User: The target is the multiple antibiotic resistance protein MarA.

Target sequence: MTRDERIVYELPMWIEENINSPLKIQEVALRAGYSKWHIQRMFARVMSITLAEYIRNRKLNLAAESLIYSSNSIIEISLDYGFTSQQAFTRAFVKYYQVPPAVYRRVNKRFNN

Starting minibinder: DPEAFIRLMREIQQAFQEFQKLLQEIADLAETDPEKARELIEELAKLMEETEKALEEAAERYPDDRRIRRLARIFMRMLRPFKNALHALEDEAQ

Folding the sequences together gives this model.
């Protein structure tokens, strides 16, 4: 396995271990020993999606879990996962899951036990 | 085996891209062709079930490969919001 393949092989697991804390692509690239642009290109080549898109999708996944397992407001959840507004979060969430966050929560919530 | 890992990663990403495509088609058809939307819901549910089974089988086939086990766990967690989104679309259709 080449050094470049090893980095892309390990990178999704490293992102998962750090997804619940402030995560910067610059920090990921420095840990891997590559420039920001090099790691993004290598990630996209292997994974067929960009590194930034993967991180955003993972944050949307975590937000979806928060919607059903916590009573935190949608505004709070939006800010916790790095969106500048509830509107920006809602747009991204609907684009990804095809349902609004409020509807997703209403149908699926698990936090009233 | 790093090549097996990379192939698995690509197959799973392709499955998730198909989930998003089917979800969008279901949402687009819900009002104009609800019978076709129901067919797509069943197709998506089958694809999710097949993907889940493939992840379980990969983890069992390589029990000593910690990376494959963690990958399977990560993608199992990523599947759950898609299942919940499908459930919400079904509920809205009623």
């Amino acid at each position: 396995m080449t050094r470049d393949e090893r980095i892309v092989y390990e990178l999704p697991m490293w992102i998962e271990e750090n997804i619940n804390s402030p995560l910067k692509i610059q920090e990921v690239a420095l840990r891997a020993g590559y420039s920001k642009w090099h790691i993004q290109r290598m990630f996209a080549r292997v994974m067929s999606i960009t590194l930034a898109e993967y991180i955003r999708n993972r944050k949307l996944n975590l937000a979806a879990e928060s919607l059903i397992y916590s009573s935190n407001s949608i505004i709070e959840i939006s800010l916790d996962y790095g969106f500048t507004s509830q509107q920006a979060f809602t747009r991204a969430f609907v684009k990804y899951y095809q349902v609004p966050p409020a509807v997703y929560r209403r149908v699926n919530k698990r936090f009233n036990n | 085996d790093p090549e097996a890992f990379i192939r698995l990663m690509r197959e799973i990403q392709q499955a998730f891209q198909e989930f998003q495509k089917l979800l969008q088609e279901i949402a687009d058809l819900a009002e104009t062709d609800p019978e076709k939307a129901r067919e797509l819901i069943e197709e998506l549910a089958k694809l999710m079930e097949e993907t889940e089974k493939a992840l379980e089988e990969a983890a069992e086939r390589y029990p000593d490969d910690r990376r494959i086990r963690r990958l399977a766990r990560i993608f199992m967690r990523m599947l759950r919001p898609f299942k919940n989104a499908l459930h919400a679309l079904e509920d809205e259709a009623q």

Advisor: Every structure here is computed, and every verdict on binding is a prediction drawn from a modeled interface, not a measurement.

User: The first step makes I74T and P81K in the binder's third helix. Ile74 rests on the target's Glu16, and Pro81 on its Asn61, Ala64 and Tyr97. What happens?

Advisor: The pair is predicted to be strongly deleterious, with no reliable pose to inspect. A long, charged lysine may fit poorly against Ala64 and Tyr97, though the threonine could share the blame. The starting design remains the baseline.

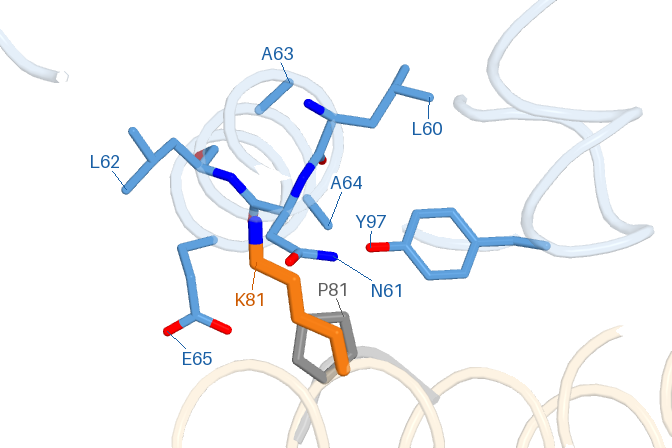
P81K overlaid on the baseline pose near target Asn61, Ala64 and Tyr97, with the old side chain gray, the new one orange and target residues blue. Only one of the repeated predictions is pictured each time, with dashes for its possible hydrogen bonds; some don't hold up in repeat predictions, and the text doesn't count them.

User: What about F5Y with I74M? Phe5, in the binder's first helix, touches target Tyr9, and Ile74 touches Glu16.

Advisor: This variant is less likely to bind, by the model, and is dropped. Tyr5 adds a hydrogen bond to the backbone of Tyr9, and Met74 spreads onto target Pro12 and Met13. Elsewhere, the binder loses a hydrogen bond from Asn84 to Tyr104 and a salt bridge from Glu92 to Arg106, which may outweigh those gains.

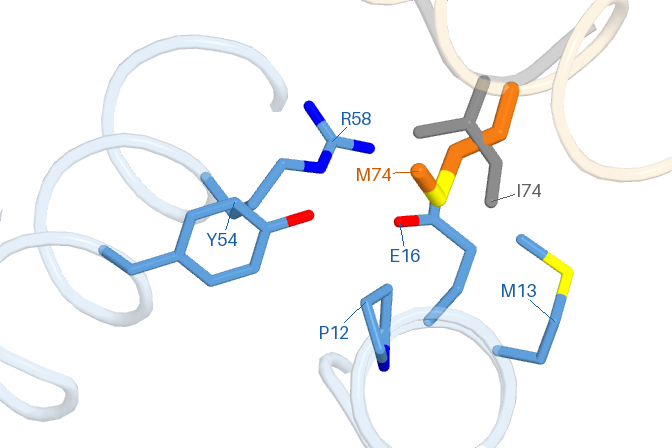
I74M beside target Pro12, Met13 and Glu16.

User: And Q13F with D65M? The binder's Gln13 lies against target Met47, while Asp65, in a loop, only grazes Tyr9.

Advisor: The predicted effect is neutral, so the baseline stands. Phe13 reaches target Ile49 and Tyr54 as well as Met47, and Met65 makes no lasting contact. The patch seems to accept a hydrophobic side chain, but the extra packing brings this pair no clear gain.

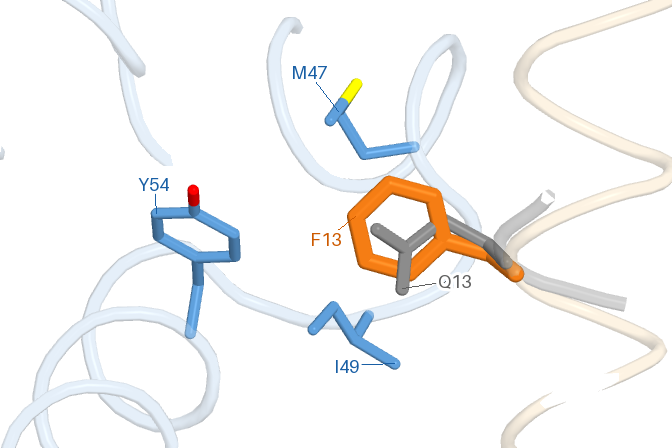
Q13F among target Met47, Ile49 and Tyr54.

User: Next are F5W and Q20D in the first helix, where Phe5 meets target Tyr9 and Gln20 meets Tyr96.

Advisor: Together they are predicted to diminish binding sharply and are discarded. No dependable pose emerges. Tryptophan might crowd its site, or the short, acidic aspartate might be a poor partner for Tyr96; this step cannot separate the two.

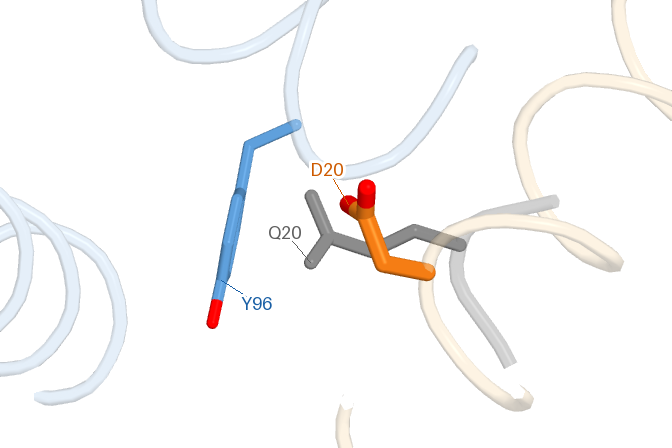
Q20D overlaid on the baseline pose beside target Tyr96.

User: Suppose F5W comes with H87L instead. Phe5 again starts on target Tyr9, and the binder's His87 on Val107.

Advisor: That is predicted to be neutral and is not kept. Trp5 still leans on Tyr9, while Leu87 only brushes Val107 and Asn108. Since tryptophan is tolerated here, Q20D becomes the likelier culprit in the previous step.

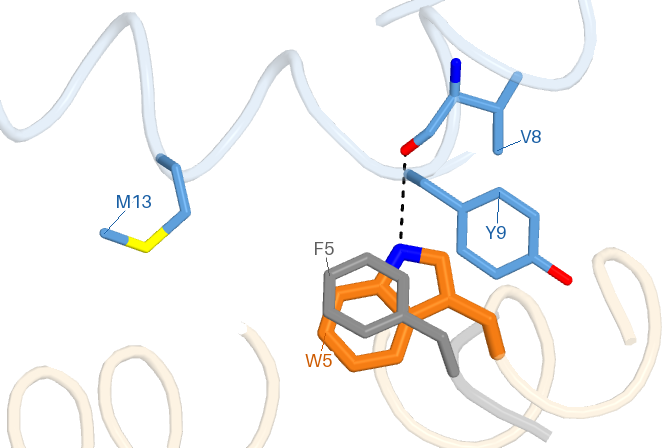
F5W near target Val8, Tyr9 and Met13.

User: How do Q13L and A88V fare? Gln13 contacts target Met47, and Ala88, late in the third helix, contacts Val99 and Val107.

Advisor: They are predicted to be beneficial and form the new baseline. Leu13 settles against target Ile49 and Tyr54, and the binder's nearby Met9 also gains Tyr54. Val88 keeps both valine partners, now with a larger side chain. Better filling of these nonpolar patches is a plausible reason, although neither substitution can be credited alone.

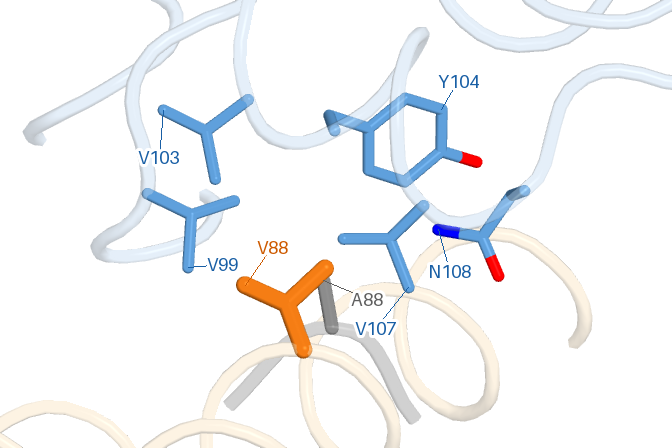
A88V near target Val99, Tyr104 and Val107.

User: Now M9L and I74D. In this baseline, Met9 touches target Pro12, Phe43, Met47 and Tyr54, and Ile74 touches Glu16 and Arg58.

Advisor: The model rates this design less likely to bind, so it is set aside. Leu9 keeps Pro12 and Met47 but misses both aromatic rings, and Asp74 puts a negative charge close to Glu16. Shorter reach and charge repulsion could each contribute.

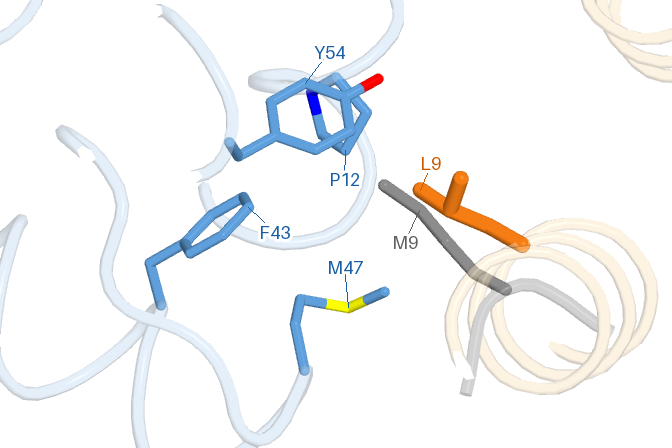
M9L with target Pro12, Phe43, Met47 and Tyr54.

User: What of N84D and E92D? The binder's Asn84 sits against target Tyr104 and Asn108 and hydrogen-bonds to both, the latter through backbone. Glu92 skims Val103.

Advisor: Predicted binding is essentially unchanged, and so is the baseline. Asp84, close to asparagine in shape, preserves those interactions. Asp92 has no steady partner, but there was probably little to lose there.

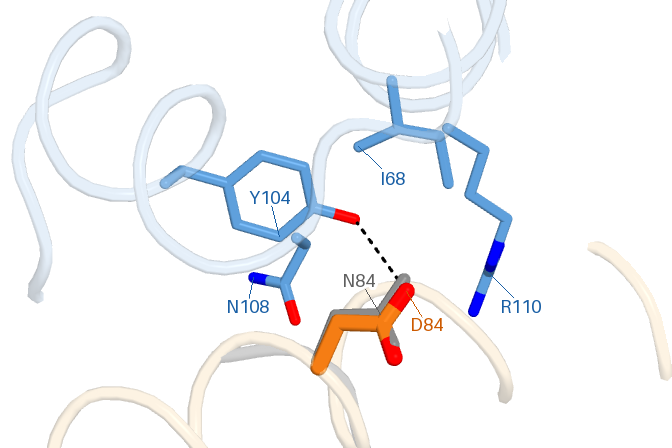
N84D beside target Tyr104 and Asn108.

User: Then Q20R with A72V? Gln20 rests on target Tyr96, and the binder's Ala72 makes no regular contact with MarA.

Advisor: The pair is predicted to be neutral and is not adopted. Arg20 holds on to Tyr96 and adds a salt bridge to target Glu53, while Val72 stays off the interface. That nearby acid may help explain why arginine is tolerated here and aspartate apparently is not.

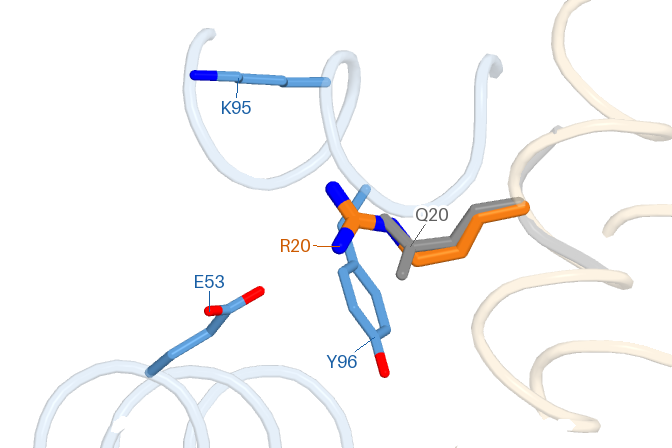
Q20R near target Glu53, Lys95 and Tyr96.

User: R10M and R77W replace two binder arginines. Arg10 touches target Val46 and Met47 and hydrogen-bonds to the Val46 backbone. Arg77 lies near the like-charged Arg58 and has a backbone hydrogen bond with Asn61.

Advisor: These substitutions are predicted to diminish binding and are rejected. Met10 loses the hydrogen bond and scarcely reaches Val46, and Trp77 finds no stable contact. The binder's Leu13 also slips off Ile49 and Tyr54. The lost bonds and packing seem to outweigh any relief from charge repulsion.

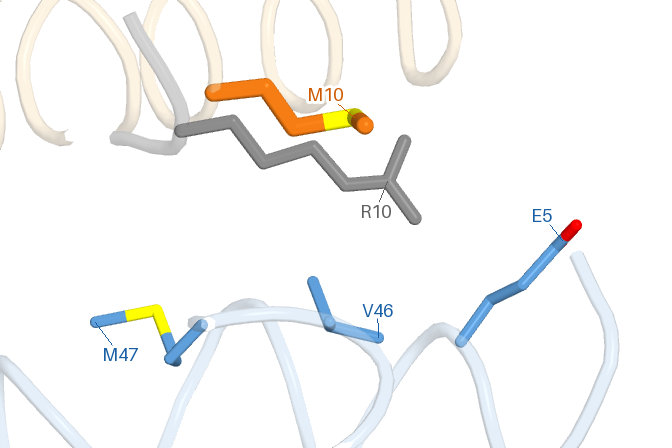
R10M near target Glu5, Val46 and Met47.

User: What do E3I and Q24F do? In the first helix, Glu3 has no consistent target contact, and Gln24 touches target Gln98.

Advisor: They make no real difference to predicted binding, and the baseline stays. Ile3 finds no partner, and Phe24 simply takes over the contact with Gln98. Hydrophobic side chains probably gain little without a nonpolar surface to cover.

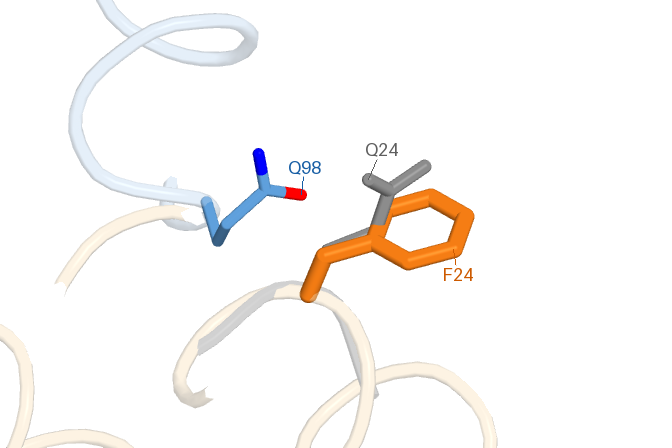
Q24F beside target Gln98.

User: And A27S with R70K? The binder's Ala27 lightly touches target Gln98, and Arg70 lies along Met13.

Advisor: The prediction is neutral, so neither carries forward. Ser27 is just as peripheral as the alanine, and Lys70 keeps the Met13 contact, presumably because it offers a similar long carbon chain.

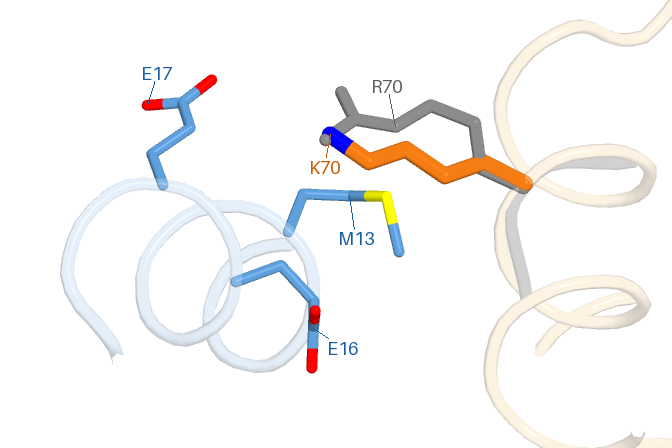
R70K near target Met13, Glu16 and Glu17.

User: Consider L71H and P81V, both in the third helix. Leu71 just brushes target Met13, and Pro81 meets Asn61, Ala64 and Tyr97.

Advisor: This pair is predicted to boost binding and becomes the baseline, on top of Q13L and A88V. His71 sits against target Pro12. Val81 keeps Ala64 and Tyr97 and trades Asn61 for Tyr104. Valine may suit that largely nonpolar site, and it restores a backbone NH that proline denies the helix. The gain could come from either substitution or both.

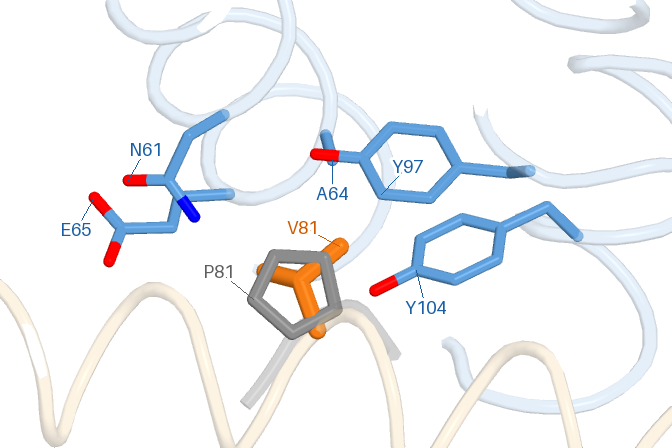
P81V among target Asn61, Ala64, Tyr97 and Tyr104.

User: What about R67K and R70S? The binder's Arg67 touches target Tyr9 and Met13, hydrogen-bonds to Tyr9 and forms a salt bridge with Glu10. Arg70 also touches Met13.

Advisor: By the model, binding is about as likely as before, and the baseline holds. Lys67 gives up the hydrogen bond but retains the packing and salt bridge, while Ser70 hardly reaches Met13. Neither that hydrogen bond nor a long side chain at position 70 appears essential.

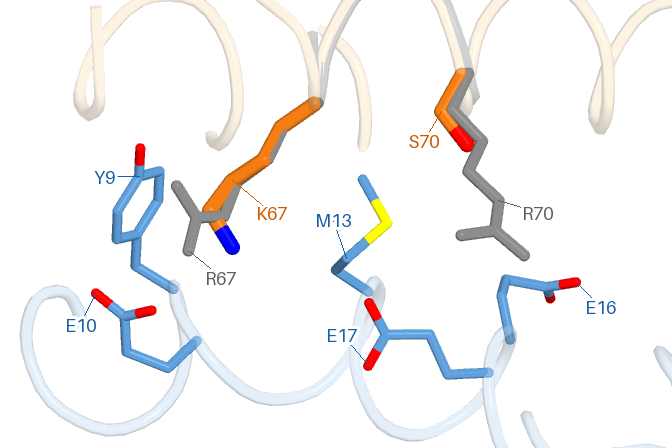
R67K and R70S near target Tyr9, Glu10 and Met13.

User: How does R70K do with M78T? Arg70 starts on target Met13, and the binder's Met78 on Arg58 and Asn61.

Advisor: The combination is predicted to be neutral and is left out. Lys70 again maintains its contact. Thr78 no longer reaches Arg58 but hydrogen-bonds to Asn61, perhaps an even trade on this polar surface.

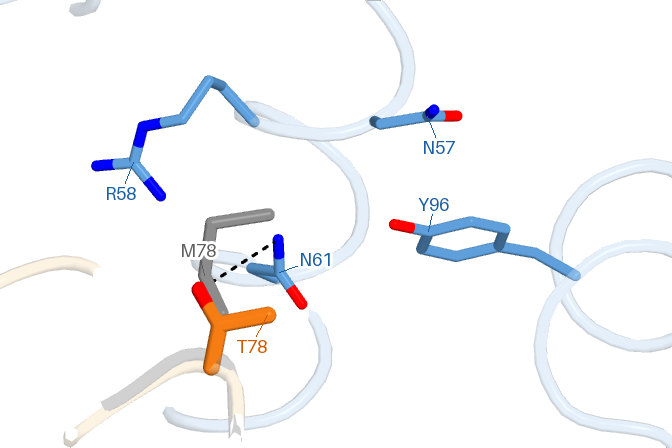
M78T near target Asn57, Arg58 and Asn61.

User: Next come F5A and H71S. The binder's Phe5 covers target Tyr9 and Pro12, and His71 also touches Pro12.

Advisor: The design is far less likely to bind, by the model, and is discarded. It yields no trustworthy pose. Both substitutions swap a ring for a small side chain, which probably leaves the surface around Pro12 uncovered, though their separate costs are unknown.

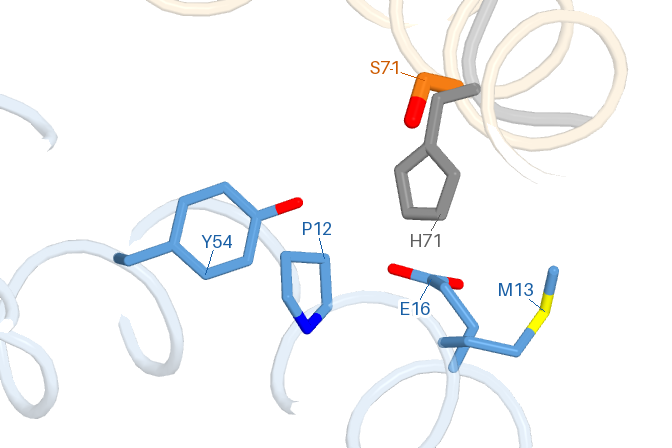
H71S overlaid on the baseline pose near target Pro12, Met13 and Glu16.

User: And R70K with V81L? Arg70 contacts target Met13, and Val81 contacts Ala64, Tyr97 and Tyr104.

Advisor: The predicted result is neutral, so Val81 stays, as does Arg70. Lys70 behaves as before. Leu81 keeps Ala64 and Tyr97, extends to Asn61 and Glu65, and has a backbone hydrogen bond with Tyr104, while the binder's Asn84 loses its own bond to that tyrosine. The site seems to accommodate the larger branched side chain without rewarding it.

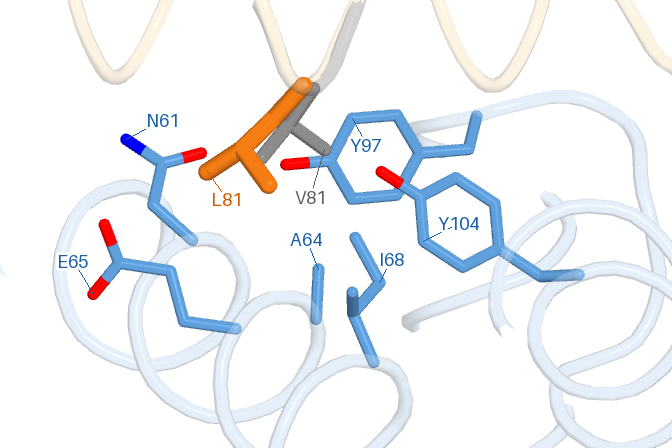
V81L among target Asn61, Ala64, Glu65, Tyr97 and Tyr104.

User: What happens with I74F and F82I? Ile74 rests on target Glu16 and Arg58, and the binder's Phe82 on Tyr96 and Tyr97.

Advisor: They are predicted to be deleterious and are not kept. Phe74 has the same partners as isoleucine, but Ile82 touches only Tyr97. Losing a ring that spans both tyrosines is a plausible cost, though the extra bulk at position 74 may also matter.

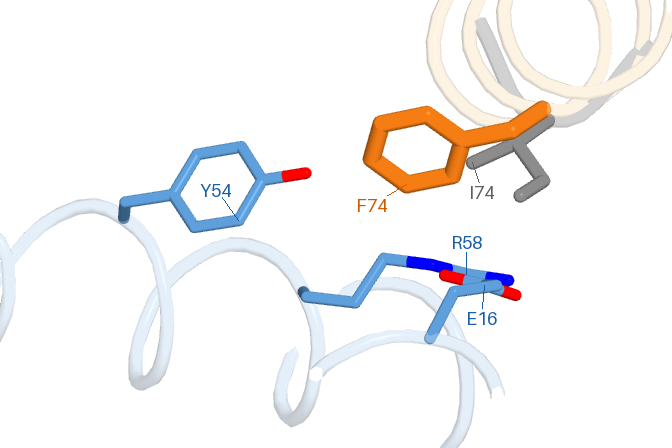
I74F near target Glu16, Tyr54 and Arg58.

User: Which design comes out best overall?

Advisor: The one carrying Q13L, L71H, P81V and A88V. It is predicted to be much more likely to bind than the start, and its interface is modeled with confidence.

Final sequence: DPEAFIRLMREILQAFQEFQKLLQEIADLAETDPEKARELIEELAKLMEETEKALEEAAERYPDDRRIRRHARIFMRMLRVFKNALHVLEDEAQ

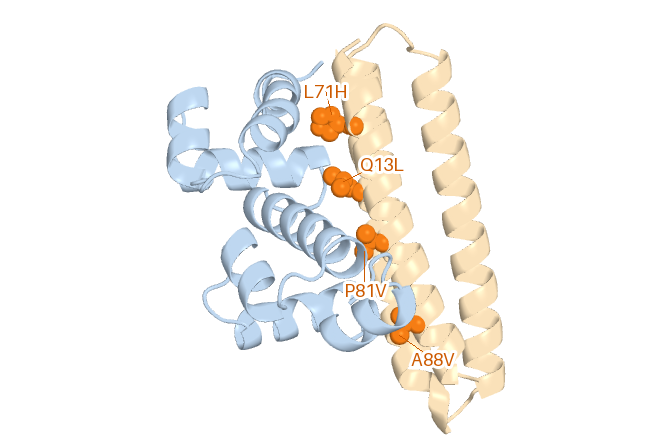
The whole final complex, with the target pale blue, the binder pale orange and the side chains that differ from the start as orange spheres.

User: So what does MarA want from a binder?

Advisor: The predictions favor two helices covering several largely nonpolar patches, with the caution that every substitution was tried in a pair.

On the binder's first helix, they favor an aromatic ring at position 5 against target Tyr9 and Pro12, with His71 joining from the third helix. Met9 and Leu13 cover the patch around target Met47, Ile49 and Tyr54. Arg10 bonds to the backbone of target Val46, and glutamine or arginine at position 20 lies against Tyr96.

On the third helix, they favor valine or leucine at position 81 against target Ala64 and Tyr97, Phe82 across Tyr96 and Tyr97, and Val88 on Val99 and Val107. Asparagine or aspartate at position 84 can hydrogen-bond to target Tyr104, and arginine or lysine at 67 can pair with Glu10. Ile74 is safest left alone, since every variant replacing it is predicted to be less likely to bind.

The predictions argue against aspartate at binder position 20 or 74, lysine at 81, and shrinking positions 5 and 71 together. Positions 3, 24, 27, 70 and 92 look permissive, and added contacts alone are no assurance of better predicted binding.